The target is the PDZ domain of the mouse serine protease HTRA4: KAPLQKKYLGLRMLPLTLNLLQEMKRQDPEFPDVSSGVFVYEVIQGSAAASSGLRDHDVIVSINGQPVTTTTDVIEAVKDNDFLSIIVLRGSQ

The starting binder is a nanobody, numbered sequentially along its chain: QVQLVESGGALVQPGGSLRLSCAASGRTDGIIIMRWYRQAPGKEREWVAYIFLGSGKKLYEDSVKGRFTISRDDARNTVYLQMNSLKPEDTAVYYCAAIYVEGDYDYNYWGQGTQVTVSS

Folding the sequences together gives this model.
Amino acid sequence: KAPLQKKYLGLRMLPLTLNLLQEMKRQDPEFPDVSSGVFVYEVIQGSAAASSGLRDHDVIVSINGQPVTTTTDVIEAVKDNDFLSIIVLRGSQ
Amino acid sequence: QVQLVESGGALVQPGGSLRLSCAASGRTDGIIIMRWYRQAPGKEREWVAYIFLGSGKKLYEDSVKGRFTISRDDARNTVYLQMNSLKPEDTAVYYCAAIYVEGDYDYNYWGQGTQVTVSS
């Protein structure tokens, strides 16, 4: 289920929560001001995600022009497409 | 459920060093961030240091940069705060905190605190 999809893509993630947004902004005032998206809390070394330039603390906001708000949105986009254009928001830290 | 227990607080002289420990127990595999906060008498609680358990990335509040180091021991789910060059203004109750993720939800857990007093 989720572990298999995370291992294939190499992401550990959850929908962005107000608590996480607030905690991230306390330590990085330049952390993105977004209300929704999928927060990446770990990129597995050696994974496809790491090779693509995704990093810890990115907020995934769209894939192939479609907004994402849940981890299922990300998983389904990966399953349905050979190529992914991923838009993330990233802070300074 | 996650429980956090701090230890290592003590009375030390200015310029001294002290290492705090935070032991996490329970369902610790969901913890993604461990943090240290402190609260001095009559002041609001302020963050001190963060460690992100996946990446190992560490962040520090400006007043402690270069003096404090956060670290972890993966084998025991323990996070440390090494405090060097201590100053009287570092006097506070130090709290360990964790962000735990399960499914699509996150939760905050706090320890009970440990007293650090820097006085000549």

The site combines a helical face of the target (N19, L20, E23, M24, R26, Q27) with strand residues (L14, P15, F39, Y41, E42, H57) and loop residues such as T17 and D56. In the starting complex, target E23 forms a salt bridge with binder R35 and hydrogen bonds with binder Y37 and Y50. The nanobody's CDR2 loop lies against target M24, Q27, D56 and H57, while CDR3 covers the stretch from L14 to E23. All structures and binding effects described here are computed, and none has been measured. Each design is made from the baseline, the best design up to that point, and compared with it.

## Design 1: position 99

With I to F at position 99, in CDR3, the design ranks worse. The baseline isoleucine rests against L20 and E23 on the target helix. A rigid aromatic ring may fit there less well than a branched aliphatic chain, but the variant cannot be placed reliably, so its contacts are unknown.

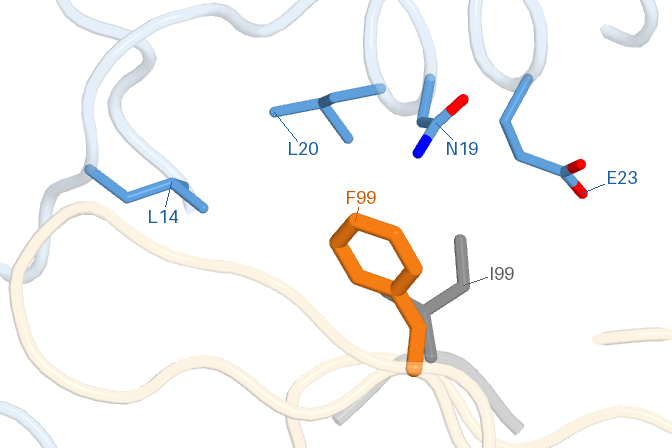
I to F at position 99 near target L20 and E23, with the old side chain in gray, the new one in orange and target residues in blue. These views use one predicted model apiece and draw its polar contacts as dashes; only those that persist from model to model count as bonds in the text.

## Design 2: position 52

On substituting F to W at position 52, in CDR2, the modelled interface improves. Phenylalanine contacts target M24, Q27 and H57. Tryptophan keeps M24 and H57 and exchanges Q27 for F39, suggesting that the larger indole reaches more nonpolar surface between helix and strands. This apparently outweighs the loss of binder W47's contact with target Q27 and of binder S55's hydrogen bond to target D56. The design becomes the baseline.

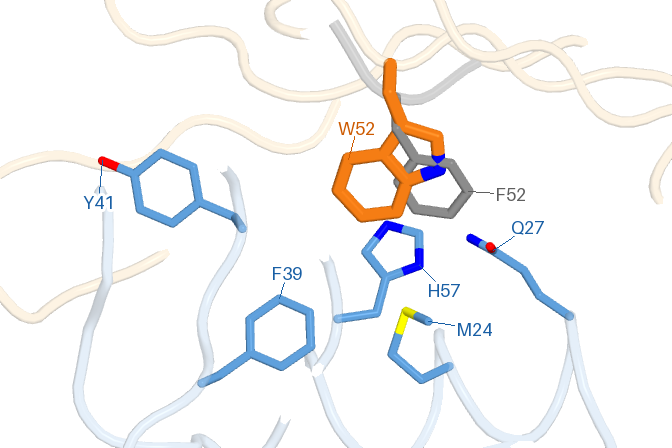
F to W at position 52, with target M24, Q27, F39 and H57.

## Design 3: position 54

G to N at position 54, in CDR2, is predicted to be roughly neutral. Glycine only grazes target E42, whereas asparagine hydrogen-bonds to target D56 and the backbone of Y41. Binder Y50 also moves its hydrogen bond from the side chain of target E23 to its backbone. The new bonds may only repay the cost of taking polar groups out of water. The baseline keeps G54.

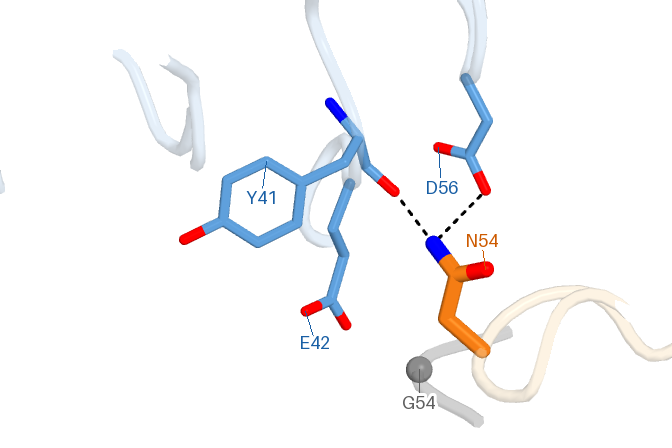
G to N at position 54, with target Y41, E42 and D56.

## Design 4: positions 104 and 106

Combining D to S at position 104 with D to M at position 106 gives a far poorer predicted binder. In the baseline CDR3, D104 lies against target P15, and D106 hydrogen-bonds to target T17 and N19. Both carboxylates disappear, and methionine is a poor hydrogen-bond partner. The variant has no dependable pose, and the two effects cannot be separated.

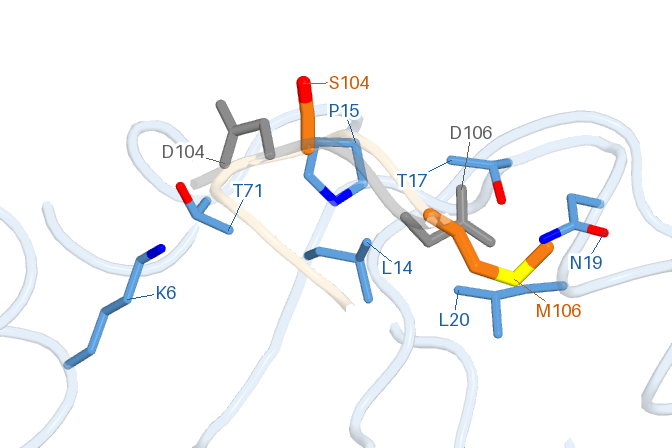
D to S at position 104 and D to M at position 106, laid onto the baseline pose near target P15, T17, N19 and T71.

## Design 5: position 108

The substitution N to G at position 108, in CDR3, is predicted to be deleterious. Asparagine hydrogen-bonds to target N19, while glycine makes no lasting contact and may also loosen the loop. A new contact between binder W52 and target Y41 does not make up the difference.

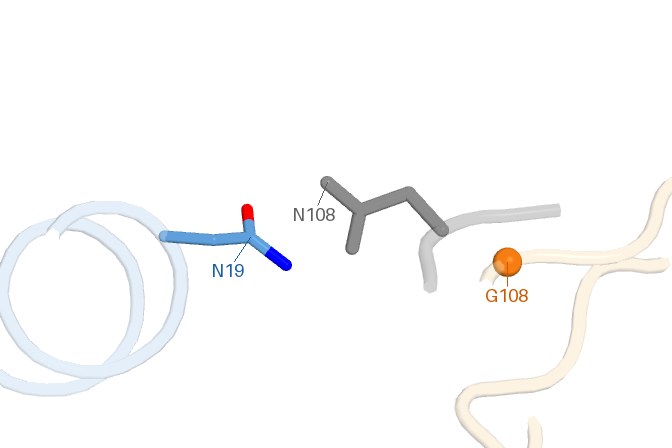
N to G at position 108, with target N19.

## Design 6: position 33

I to L at position 33, in CDR1, yields a better predicted binder. Isoleucine has no consistent contact with the target, but leucine lies against target E23. The two are the same size, so moving the branch away from the backbone probably accounts for the fit. Binder R35 also comes close to the similarly charged target R26, a possible cost. L33 joins W52 in the baseline.

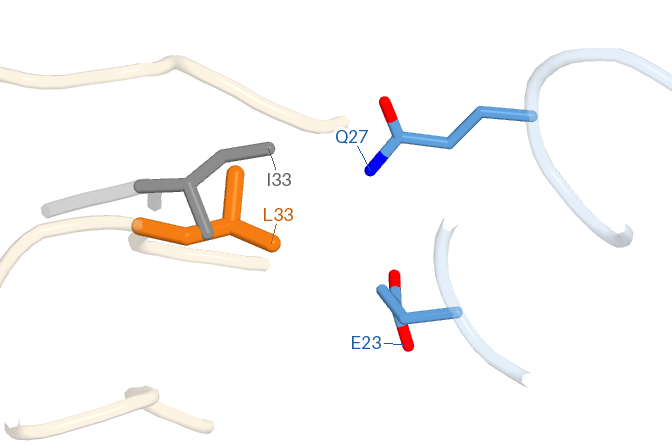
I to L at position 33, with target E23 and Q27.

## Design 7: position 52

With W to R at position 52, the modelled interface deteriorates. In the current baseline, tryptophan contacts target M24, Q27, F39 and H57 and hydrogen-bonds to Q27. Arginine forms a salt bridge with target D56 and hydrogen bonds to its backbone and to H57, but leaves M24, Q27 and F39. Although contacts also change elsewhere, the likely lesson is that these polar interactions do not replace the indole's nonpolar coverage.

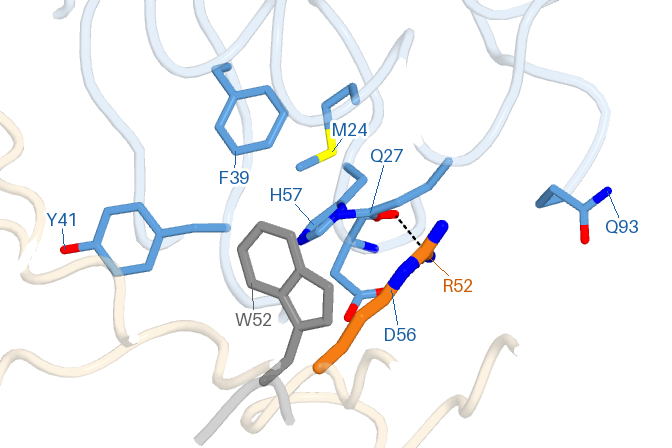
W to R at position 52, with target M24, Q27, F39, D56 and H57.

## Design 8: positions 50 and 55

The design carrying Y to S at position 50 and S to I at position 55, both in CDR2, ranks better. S50 gives up the tyrosine's hydrogen bond and packing with target E23, and only brushes Q27. I55 settles against target E42, D56 and H57, where serine made little contact. Binder R35 gains packing against target E23, binder Y37 hydrogen-bonds to it, and W52 reaches target L20.

Isoleucine may be covering the carbon portions of polar side chains, and the smaller S50 may let its neighbours approach. Neither substitution is tested alone, and both enter the baseline.

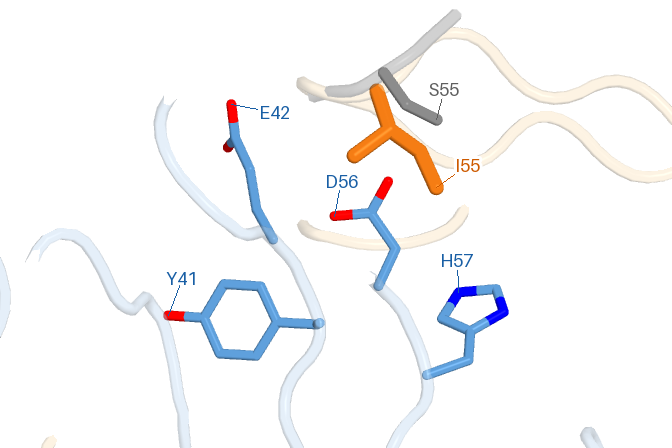
S to I at position 55, with target E42, D56 and H57.

## Design 9: position 99

I to Y at position 99 is predicted to be strongly deleterious. Tyrosine retains the isoleucine's contact with target L20 but loses E23, and the nanobody shifts. Binder L33 also leaves E23, and binder I32 moves from target Y41 to L14. Together with the phenylalanine result, this suggests that the position accommodates aromatic rings poorly.

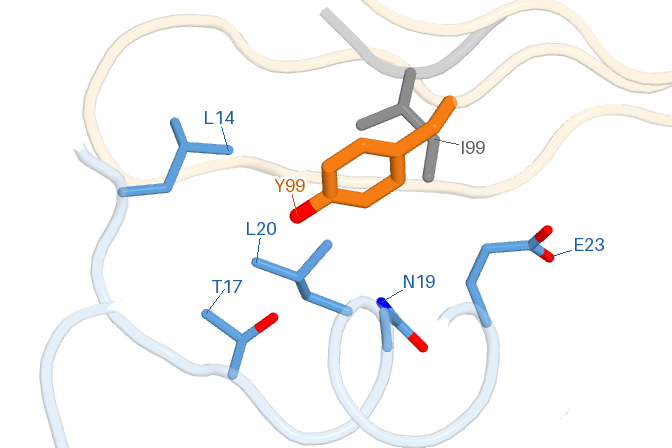
I to Y at position 99, with target L14, L20 and E23.

## Design 10: positions 35 and 106

With R to V at position 35, in CDR1, and D to N at position 106, the design ranks far worse. Valine cannot form the arginine's salt bridge and scarcely reaches target E23. N106 keeps a hydrogen bond to target T17, adds one to N19 and contacts L14. The lost charge pair is the more obvious suspect, but the design does not isolate it.

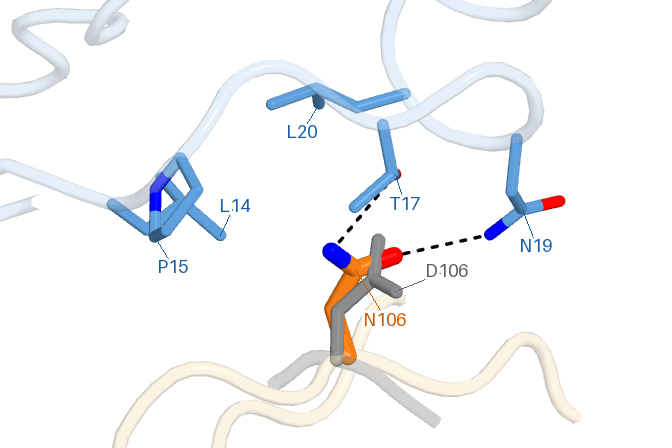
D to N at position 106, with target L14, T17 and N19.

## Design 11: position 52

After W to F at position 52, which restores the starting residue, the modelled interface deteriorates sharply. Tryptophan spans target L20, M24, Q27, F39 and H57. Phenylalanine keeps only H57 and has no ring NH to donate to Q27. Binder I55 also loses target E42, and binder I99 loses target L20, so the indole may help to seat both CDR2 and CDR3.

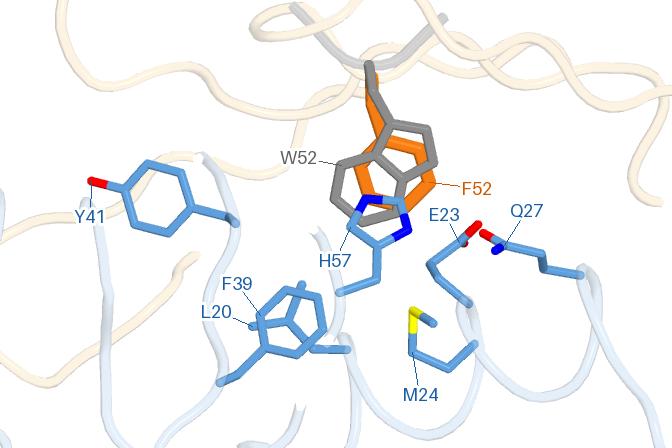
W to F at position 52, with target L20, M24, Q27, F39 and H57.

## Design 12: position 52

W to S at position 52 makes a poorer predicted binder. Of the tryptophan's broad footprint, only a glancing contact with target H57 remains. The penalty is nevertheless smaller than for phenylalanine, so size alone does not order the outcomes. New hydrogen bonds, from binder S50 to target Q27 and from binder K57 to the backbone of target Q93, may partly compensate.

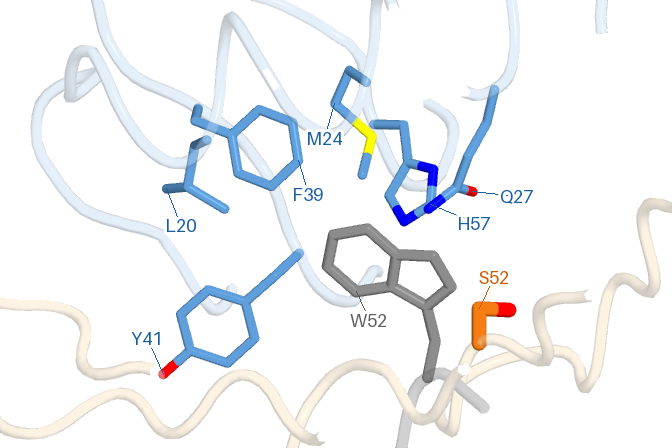
W to S at position 52, with target L20, M24, Q27, F39 and H57.

## Design 13: position 104

The design with D to Y at position 104 ranks far worse. Aspartate contacts target P15 and T71 and hydrogen-bonds to T71, whereas tyrosine keeps only P15. Binder W52 also loses packing against target L20 and Q27. A short hydrogen-bond acceptor seems to suit the threonine hydroxyl better than a long aromatic side chain does.

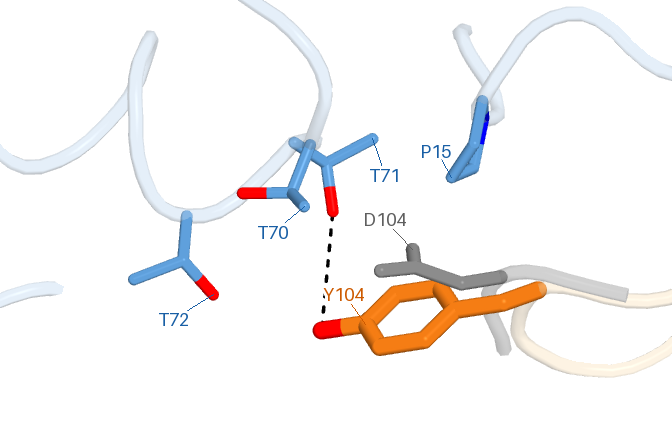
D to Y at position 104, with target P15, T70 and T71.

## Design 14: position 106

D to Y at position 106 is predicted to be deleterious. The aspartate's hydrogen bond to target T17 gives way to packing against L14 and L20 and a hydrogen bond to the L20 backbone. Meanwhile, binder W52 loses target L20 and its hydrogen bond to Q27, and binder L33 loses target E23. The ring appears to gain its contacts at the expense of others.

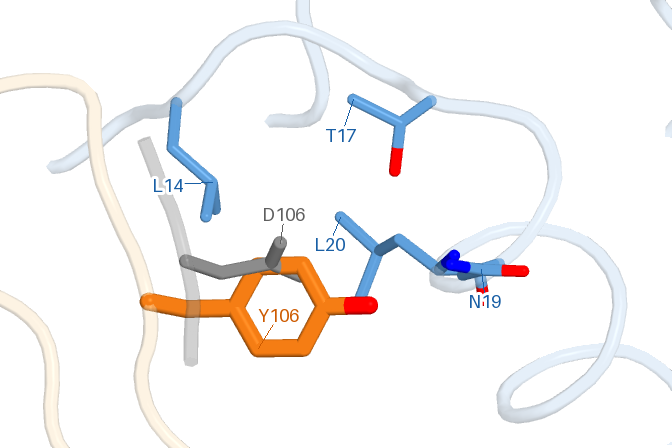
D to Y at position 106, with target L14, T17 and L20.

## Design 15: positions 32 and 55

When I to Y at position 32, in CDR1, accompanies I to H at position 55, the modelled interface deteriorates. Residue 32 leaves target Y41 to contact L14 and hydrogen-bond to T17. Residue 55 leaves target E42, D56 and H57 for Y41, to which its backbone hydrogen-bonds. The nanobody is repositioned, and binder Y37 loses its hydrogen bonds to target E23 and R26. Either ring, or both, could cause the movement.

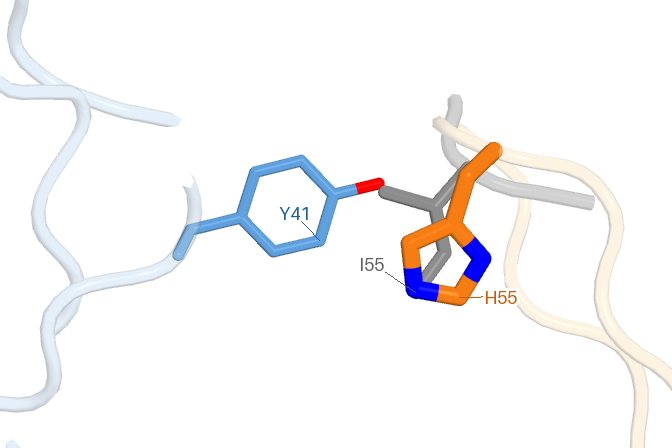
I to H at position 55 beside target Y41, with the old binder laid onto the new pose.

## Design 16: positions 32 and 52

Pairing I to V at position 32 with W to F at position 52 produces a far poorer predicted binder. Both side chains shrink, one facing target Y41 and the other the patch around M24 and F39, and no trustworthy binding geometry emerges. Phenylalanine alone carries a large predicted penalty on this baseline, so the effect of valine remains unknown.

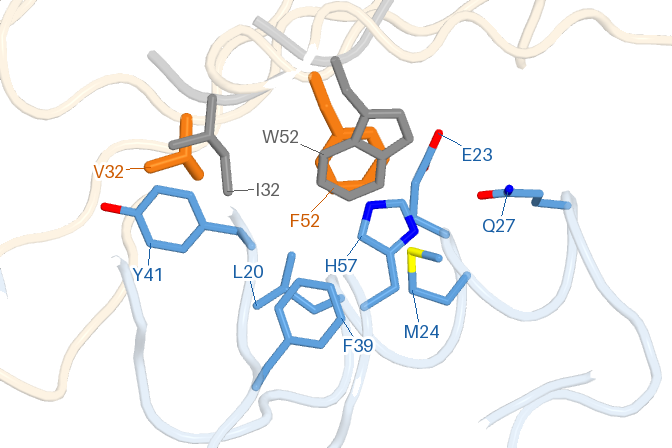
I to V at position 32 and W to F at position 52, with target M24, F39, Y41 and H57.

## Design 17: positions 101 and 108

Together, V to W at position 101 and N to Y at position 108 are predicted to be strongly deleterious. In the baseline CDR3, valine touches target L14 and asparagine hydrogen-bonds to target N19. Large rings may crowd these positions, but the modelled complex is too uncertain to show this or to apportion the loss.

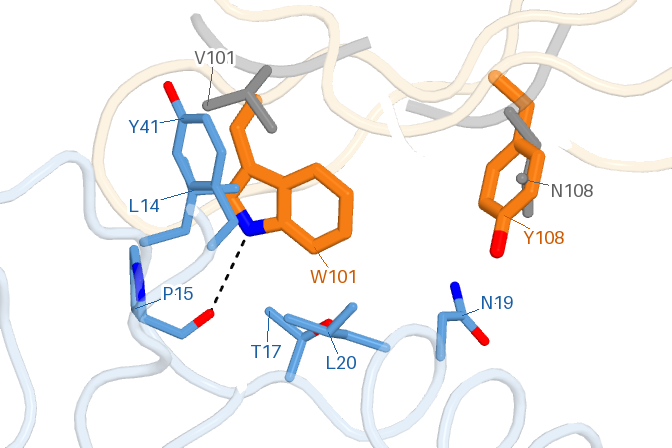
V to W at position 101 and N to Y at position 108, with target L14, T17 and N19.

## What the target favors

Design 8 is the best overall and ranks far better than the start: QVQLVESGGALVQPGGSLRLSCAASGRTDGIILMRWYRQAPGKEREWVASIWLGIGKKLYEDSVKGRFTISRDDARNTVYLQMNSLKPEDTAVYYCAAIYVEGDYDYNYWGQGTQVTVSS

It carries I to L at position 33, Y to S at position 50, F to W at position 52 and S to I at position 55. Its interface is predicted with moderate confidence.

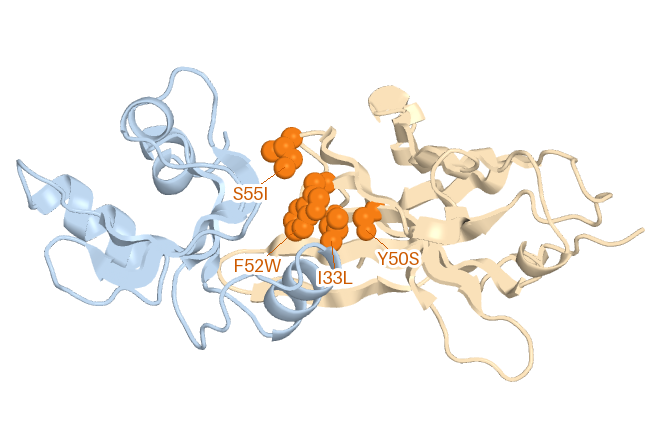
The whole final complex, with the target in pale blue, the binder in pale orange and the side chains that differ from the start as orange spheres.

The predictions favor tryptophan at binder position 52, bridging target L20, M24 and Q27 on the helix and F39 and H57 on the strands. They also favor isoleucine at 55 together with serine at 50, supported only as a pair. Around target E23, the preferred arrangement combines aliphatic packing from binder L33 and I99 with a salt bridge from R35 and a hydrogen bond from Y37.

In CDR3, the predictions favor short polar side chains: binder D104, D106 and N108 hydrogen-bond to target T71, T17 and N19, respectively. Binder I32 and V101 supply compact nonpolar contacts to target Y41 and L14, although, like R35, they are varied only in paired substitutions.

The changes to avoid, according to the predictions, are aromatic rings at 99, 104 or 106, glycine at 108, and phenylalanine, arginine or serine in place of W52. Added hydrogen bonds do not by themselves improve predicted binding, so a new contact is best judged alongside what the rest of the interface gives up.